Side-chain swaps in a nanobody directed at the molybdopterin synthase sulfur carrier subunit

The target was the molybdopterin synthase sulfur carrier subunit: MDVLYFAWVRERVGRPKDKLETDAETVRDLVNELREKEERYAAAFADLDALRVAVDQELTDFDAPLKNAREVAFFPPMTGG

The starting nanobody, numbered sequentially along its chain, was: AVQLQASGGGFVQPGGSLRLSCAASGFTDSIVYEGWFRQAPGKEREFVSAIFRDDGRAYYADSVKGRFTISRDNSKNTVYLQMNSLRAEDTATYYCAALVEDPDDPYKYNDYWGQGTQVTVSS

Structure prediction before any mutation:
């Protein structure tokens, strides 16, 4: 599975992507796993309301299943003004 | 500051196609991604699609994936939304927007919005 990071998420994590194997069942479970990797990941994922997630190029939420997912992307939202 | 000009809306029958354009001007070098959003009367504005500047990756709402394609022409600073297989529920005002990194703070971001363009899908 590829995990992609954009904008300030990339800057905080310190790399544009990770390639990893995971048993995580949902996006939220993956986030919890990533938070445990390094302090930078915990900082990047501290406030999930500040993030959007896409699974296989489809915007979704943090409760989305990861079964057979090939790609997960994290990026900041538009604030709407 | 970034200015965005959306165009290309109109009337179309169900199953038809339209292409929306969003031309960007001003301080465009710090744009991180452009996106399309839509708002139908009485509903909240919703995400439609986004395209990232640095690698061209595109993302879609579930309701449009497979029918809509976002693309960018960097030479014209213009983003397009090709809308195929249109349905009545796609009727909305479509807005383009850009997320822009603050040139002095890489953790600070601002978004800029264009005026809407109307898409009406009706028999």
């Amino acid at each position: 599975m590829d995990v992609l990071y954009f904008a300030w998420v990339r800057e905080r994590v310190g790399r544009p992507k990770d390639k990893l194997e995971t048993d995580a069942e949902t996006v939220r479970d993956l986030v919890n796993e990533l938070r445990e990797k390094e302090e930078r990941y915990a900082a990047a994922f501290a406030d999930l309301d500040a993030l959007r997630v896409a699974v296989d190029q489809e915007l979704t939420d943090f409760d989305a299943p990861l079964k057979n997912a090939r790609e997960v992307a994290f990026f900041p939202p538009m604030t709407g003004g | 500051a970034v200015q965005l000009q959306a165009s290309g809306g109109g009337f179309v029958q169900p199953g038809g196609s339209l292409r929306l354009s969003c031309a960007a001007s001003g301080f465009t070098d710090s744009i991180v991604y452009e996106g399309w959003f839509r708002q139908a009367p009485g509903k909240e504005r919703e995400f439609v699609s986004a395209i990232f500047r640095d690698d061209g990756r595109a993302y879609y709402a579930d309701s449009v994936k497979g029918r809509f394609t976002i693309s960018r022409d960097n030479s014209k600073n213009t983003v397009y939304l090709q809308m195929n297989s249109l349905r009545a529920e796609d009727t909305a005002t479509y807005y383009c927007a850009a997320l822009v990194e603050d040139p002095d703070d890489p953790y600070k971001y601002n978004d800029y919005w264009g005026q809407g363009t109307q898409v009406t899908v009706s028999s």

All structures and outcomes reported here came from computed predictions, not from measurements of binding.

1. The double swap V32A/Y107F improved predicted binding, and this mutant became the parent sequence. Binder residue 32, in CDR1, still only grazed target Ala7, while Phe107 in CDR3 lay against target Glu11 and Arg12 as the tyrosine had. Elsewhere, binder Tyr59 gained a hydrogen bond to target Glu71, and binder Tyr109 lost one to the backbone of target Trp8. Neither swap could be credited alone.

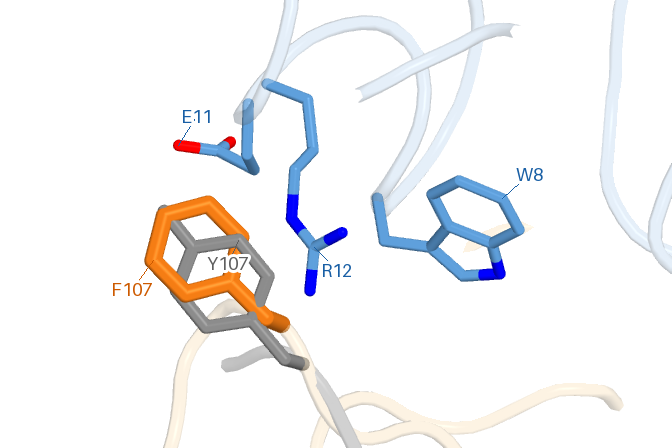
Y107F, with the old side chain in gray, the new one in orange, and target Trp8, Glu11 and Arg12 in blue. These views use one predicted model apiece and draw its polar contacts as dashes; the text counts only contacts that most of the models share.

2. Y33F greatly reduced predicted binding. In CDR1, Tyr33 had rested on target Phe75 and Met78 and hydrogen-bonded to the Pro76 backbone. Phenylalanine touched Pro76 and Met78 but could not form that bond, suggesting that the hydroxyl helped anchor the ring.

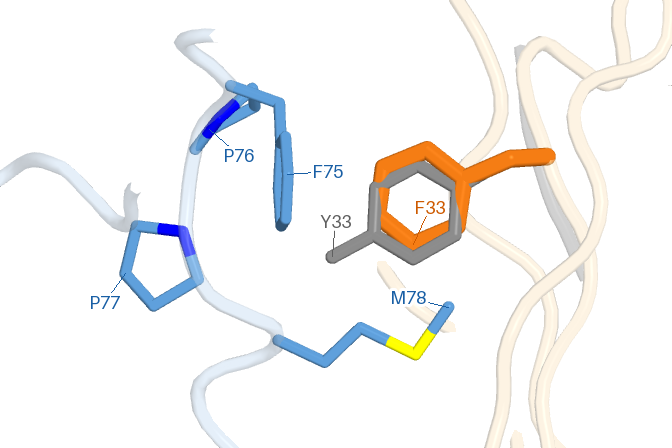
Y33F beside target Phe75, Pro76 and Met78.

3. The Y33L/F107K mutant was predicted to bind much more weakly, and its complex could not be modelled reliably. Leucine lacked the hydroxyl of binder Tyr33, and lysine may have placed a positive charge near target Arg12. Either could have contributed.

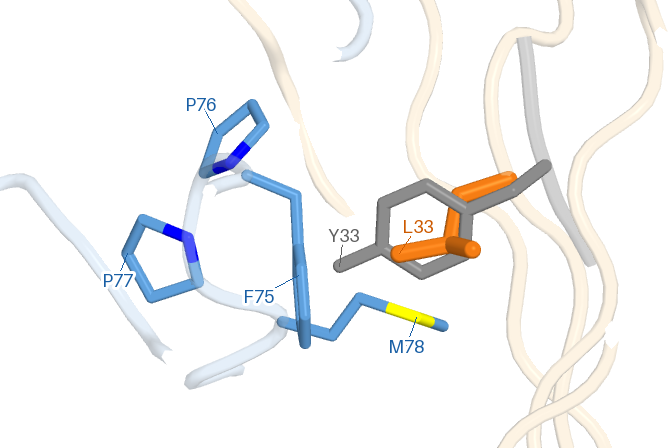
Y33L with target Phe75, Pro76 and Met78.

4. D111F was expected to reduce affinity sharply. Asp111 in CDR3 had touched target Met78 and hydrogen-bonded to Thr79 and the backbone of Gly80 and Gly81. No dependable binding geometry emerged, perhaps because a bulky nonpolar ring fitted poorly against this C-terminal tail.

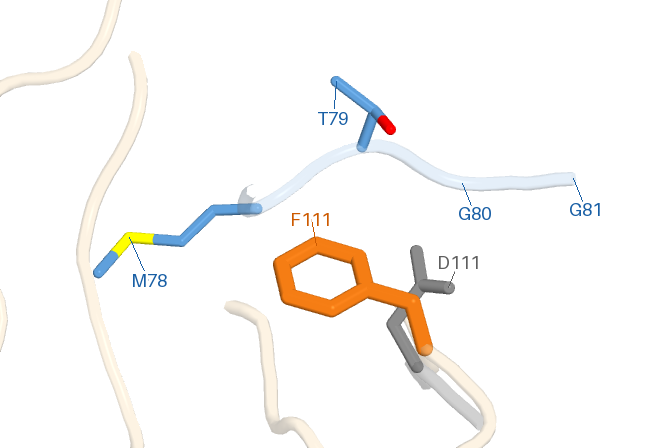
D111F alongside target Met78, Thr79, Gly80 and Gly81.

5. With R57S, predicted binding improved, and the swap entered the parent sequence. Arg57 in CDR2 had contacted target Leu4 and Phe6 and formed a salt bridge with Glu71, whereas serine scarcely reached the first two. Binder Asp54 now met target Phe6, and binder Lys65 met target Gln57. A small residue may have let its neighbours settle closer, outweighing the lost salt bridge.

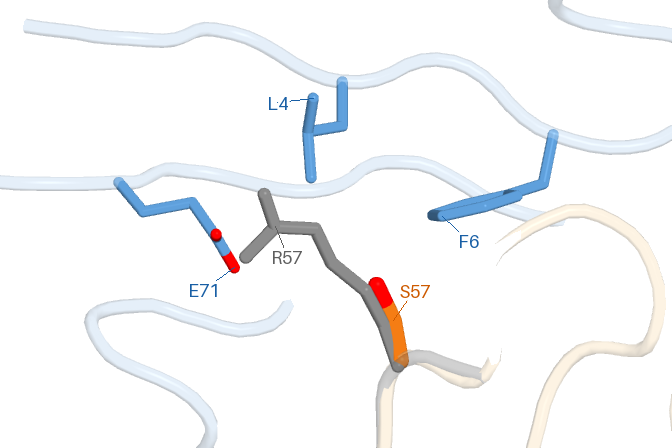
R57S near target Leu4, Phe6 and Glu71.

6. F52P/A97L reduced predicted binding severely and yielded no trustworthy complex. Binder Phe52 had lain against target Phe6 and Phe75, and binder Ala97 against target Met78. Lost aromatic packing, a distorted CDR2 and crowding at Met78 were all plausible causes.

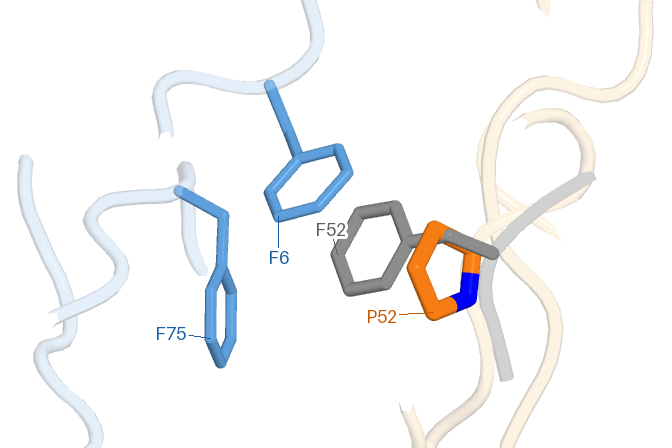
F52P laid onto the parent's pose, with target Phe6 and Phe75.

7. D55P left predicted binding essentially unchanged and was not retained. Proline in CDR2 contacted target Phe6 as aspartate had, so the charge at this position appeared dispensable.

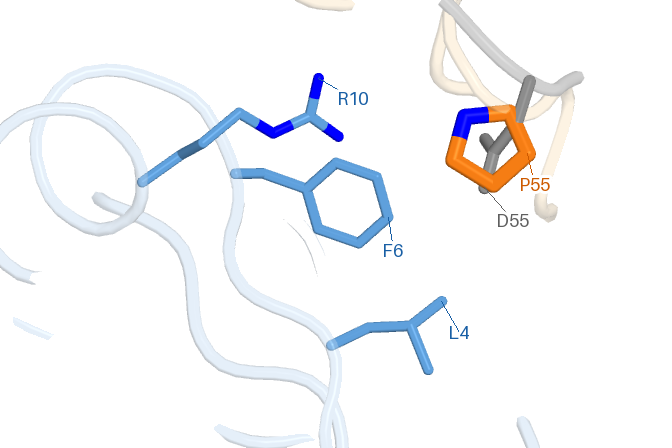
D55P beside target Leu4, Phe6 and Arg10.

8. The S57I/F107Y mutant was predicted to bind more weakly. Binder Ile57 only brushed target Leu4 and Gln57, while binder Tyr107 stayed on target Glu11 and Arg12. The contacts that binder Asp54 and Lys65 had gained with Ser57 disappeared, consistent with a cost for a larger residue at position 57.

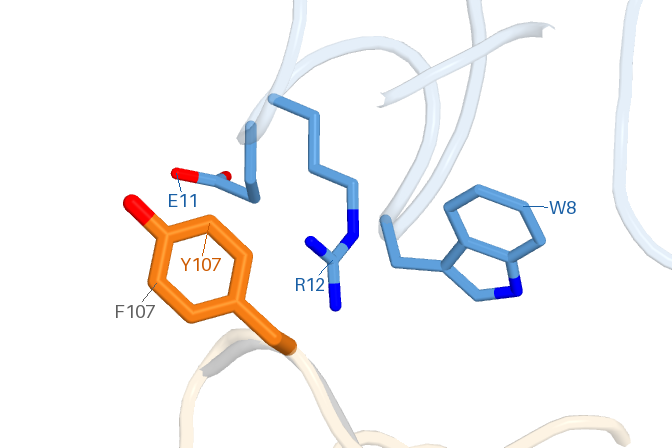
F107Y with target Trp8, Glu11 and Arg12.

9. A large reduction in affinity was expected for Y59R/L99T, which could not be placed on the target with confidence. Binder Tyr59 had covered target Phe6, Ala54, Gln57, Ala73 and Phe75, and binder Leu99 had met target Pro76 and Met78. Charged or polar replacements probably suited these mostly nonpolar surfaces poorly, although the two effects were not separated.

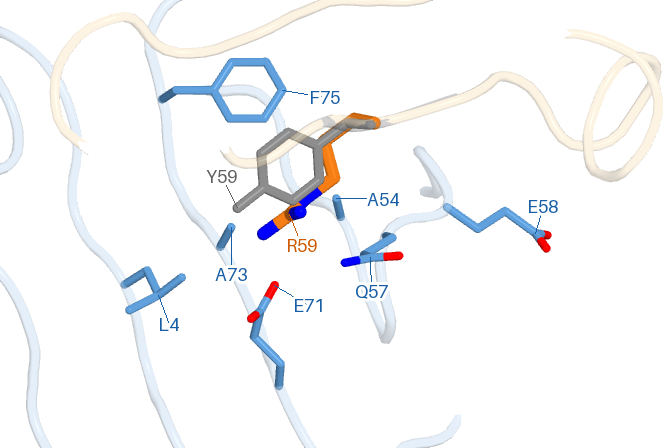
Y59R superimposed on the parent's pose, with target residues including Ala54, Gln57, Ala73 and Phe75.

10. A97R greatly reduced predicted binding, leaving no reliable bound arrangement. Ala97 in CDR3 had sat directly against target Met78, where a long, charged side chain presumably could not be accommodated.

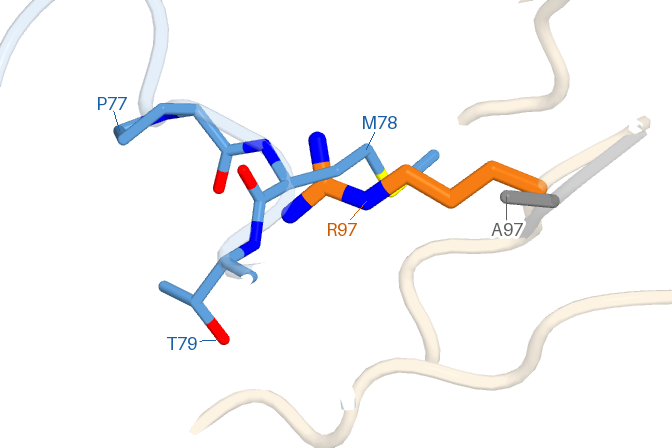
A97R laid onto the parent's pose, with target Pro77, Met78 and Thr79.

11. F107Y alone left predicted binding about the same, and the parent sequence kept Phe107. Both rings lay on target Glu11 and Arg12. This indifference to the hydroxyl pointed to S57I as the liability in mutant 8 and, less directly, to V32A as the benefit in mutant 1, though the faint contact of binder Ala32 offered no explanation.

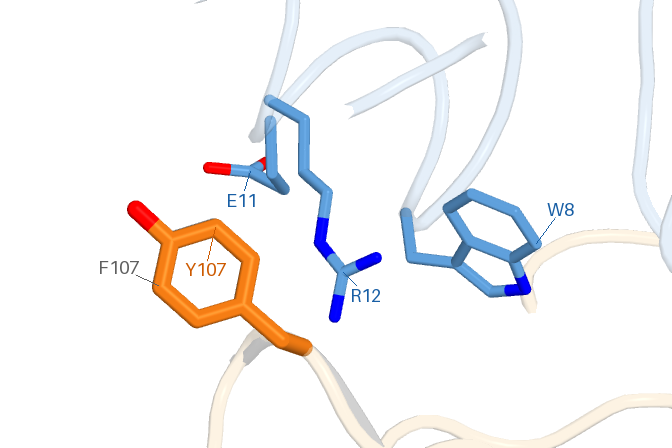
F107Y next to target Trp8, Glu11 and Arg12.

12. Y33S was expected to reduce affinity. Serine barely reached target Met78 and lost both the Phe75 contact and the Pro76 hydrogen bond. Binder Ala97 also lost its contact with Met78, suggesting looser packing around the methionine.

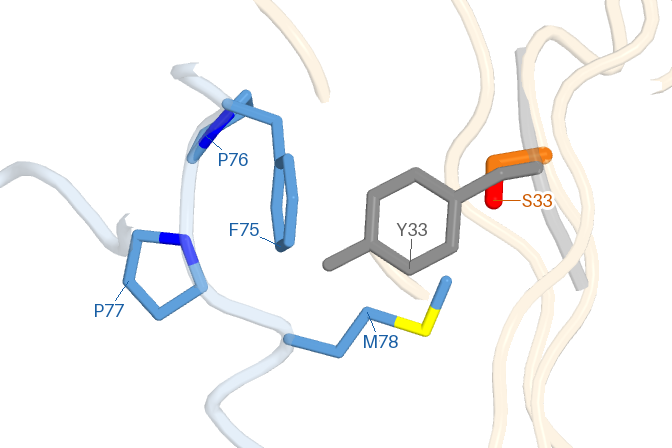
Y33S near target Phe75, Pro76 and Met78.

13. The L99G mutant was predicted to bind far more weakly and gave no credible complex. Glycine removed the CDR3 side chain that had contacted target Pro76 and Met78, probably leaving a gap and making the loop more flexible.

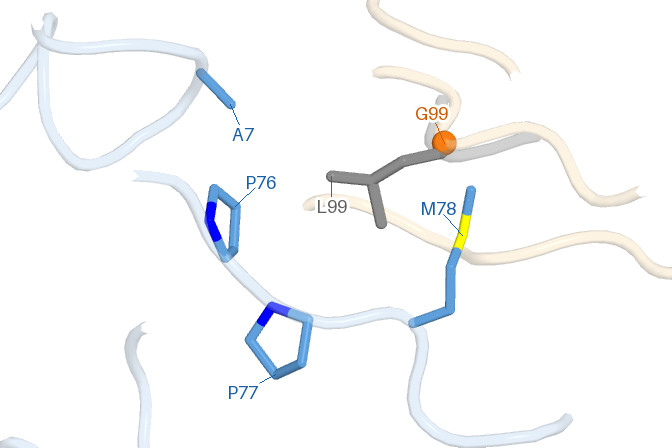
L99G superimposed on the parent's pose, with target Ala7, Pro76 and Met78.

14. D111S was expected to enhance affinity and was carried into the parent sequence. Serine gave up the hydrogen bonds to target Gly80, Gly81 and the Thr79 side chain, but kept the one to the Thr79 backbone and rested against Met78 and Thr79. In the binder framework, Arg45 and Trp113 gained hydrogen bonds to the target backbone at Gly80 and Thr79, respectively. A small, neutral residue may have let the tail approach the framework.

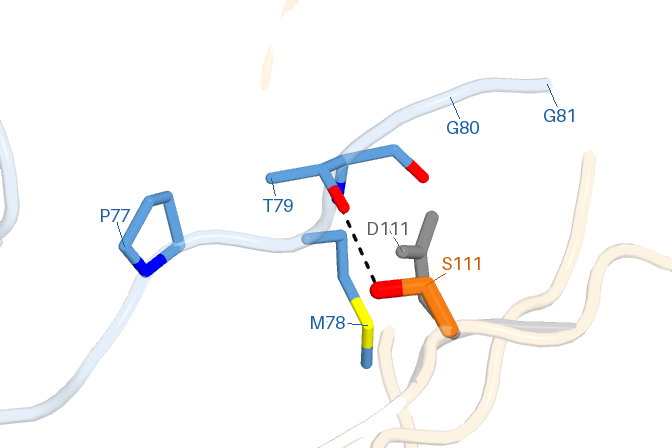
D111S alongside the target segment from Pro77 to Gly81.

15. Predicted binding was strongly reduced by Y33M. The new side chain still touched target Met78 but lost the Phe75 contact and the Pro76 hydrogen bond, implying that hydrophobicity alone could not replace tyrosine.

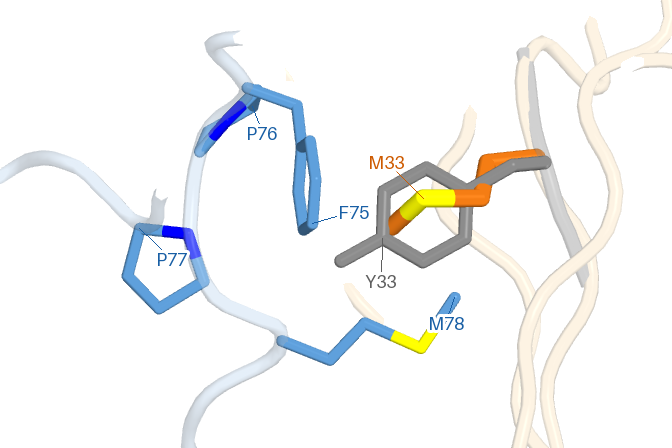
Y33M beside target Phe75, Pro76 and Met78.

16. The S111H mutant was predicted to bind much more weakly. Histidine preserved serine's contacts with target Met78 and Thr79, but binder Tyr33 left target Phe75 and gained a hydrogen bond to the Met78 backbone. Added bulk may have shifted the tail, although the contacts did not fully explain so large a loss.

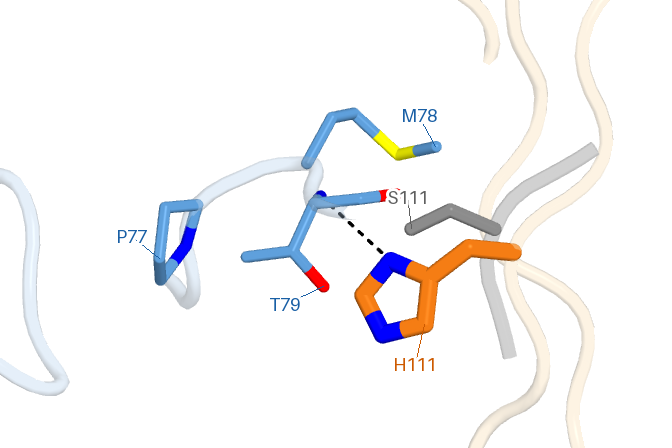
S111H with target Pro77, Met78 and Thr79.

17. D54W/Y109I was expected to reduce affinity greatly. Binder Trp54 touched target Phe6, Ala7 and Arg10 but forfeited aspartate's salt bridge to Arg10. Binder Ile109 kept its contact with target Trp8 and exchanged Ala7 for Pro76. The missing charge pair, the missing tyrosine ring or both could have been responsible.

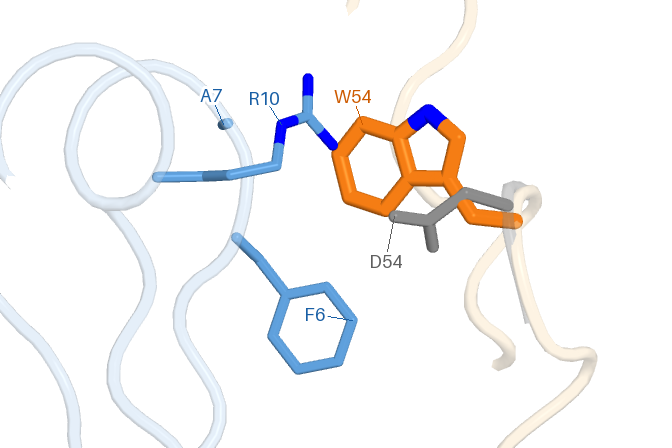
D54W near target Phe6, Ala7 and Arg10.

18. P106K/S111I sharply reduced predicted binding, even though binder Lys106 formed a salt bridge with target Glu11, which proline had hardly reached. Binder Ile111 contacted only target Met78, and both it and binder Trp113 now lacked a hydrogen bond to the target's Thr79 backbone. Binder Tyr33 again left target Phe75. Disruption around the tail may have outweighed the salt bridge, but neither swap was tested alone.

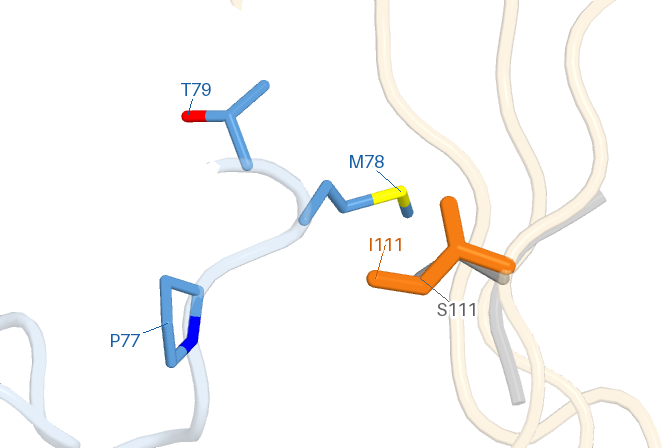
S111I beside target Pro77, Met78 and Thr79.

19. With E34Y, predicted binding was effectively unchanged, and the swap was not kept. Either side chain at this CDR1 position only skimmed target Met78, which probably explained the tolerance.

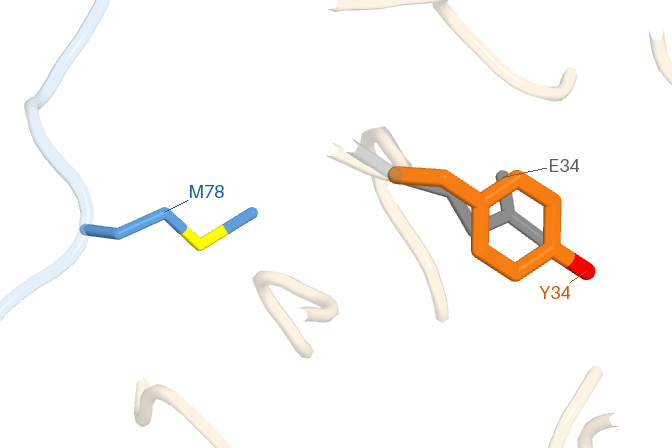
E34Y with target Met78.

The best design was mutant 14, which carried V32A/R57S/Y107F/D111S and was predicted to bind far more tightly than the starting nanobody, with a confidently modelled interface: AVQLQASGGGFVQPGGSLRLSCAASGFTDSIAYEGWFRQAPGKEREFVSAIFRDDGSAYYADSVKGRFTISRDNSKNTVYLQMNSLRAEDTATYYCAALVEDPDDPFKYNSYWGQGTQVTVSS

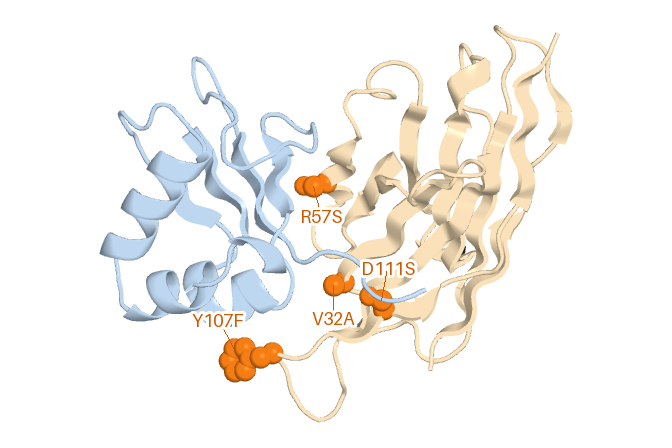
The final complex, with the target in pale blue, the binder in pale orange and side chains that differ from the start as orange spheres.

Overall, the predictions favored a binder that surrounded target Met78 and hydrogen-bonded to the tail beyond it. Binder Tyr33, Phe37, Ala97, Leu99 and Trp113 lined the methionine. Position 33 appeared to need both ring and hydroxyl, although the contacts did not explain why serine cost less than phenylalanine or methionine. A small residue was favored at binder position 97, a substantial aliphatic one at 99, and a small, neutral, polar one at 111, with framework Arg45 and Trp113 holding the tail's backbone.

On the target's Phe6 and Phe75 surface, the favored designs kept the binder's aromatic Phe52 and Tyr59, a small Ser57, and an acidic Asp54 facing target Arg10. Binder Tyr109 covered target Ala7 and Trp8, and either phenylalanine or tyrosine served at binder position 107. The evidence for positions 52, 54, 59 and 109 came only from double swaps. The predictions argued against replacing Tyr33, truncating Leu99 or adding bulk at binder positions 57, 97 and 111.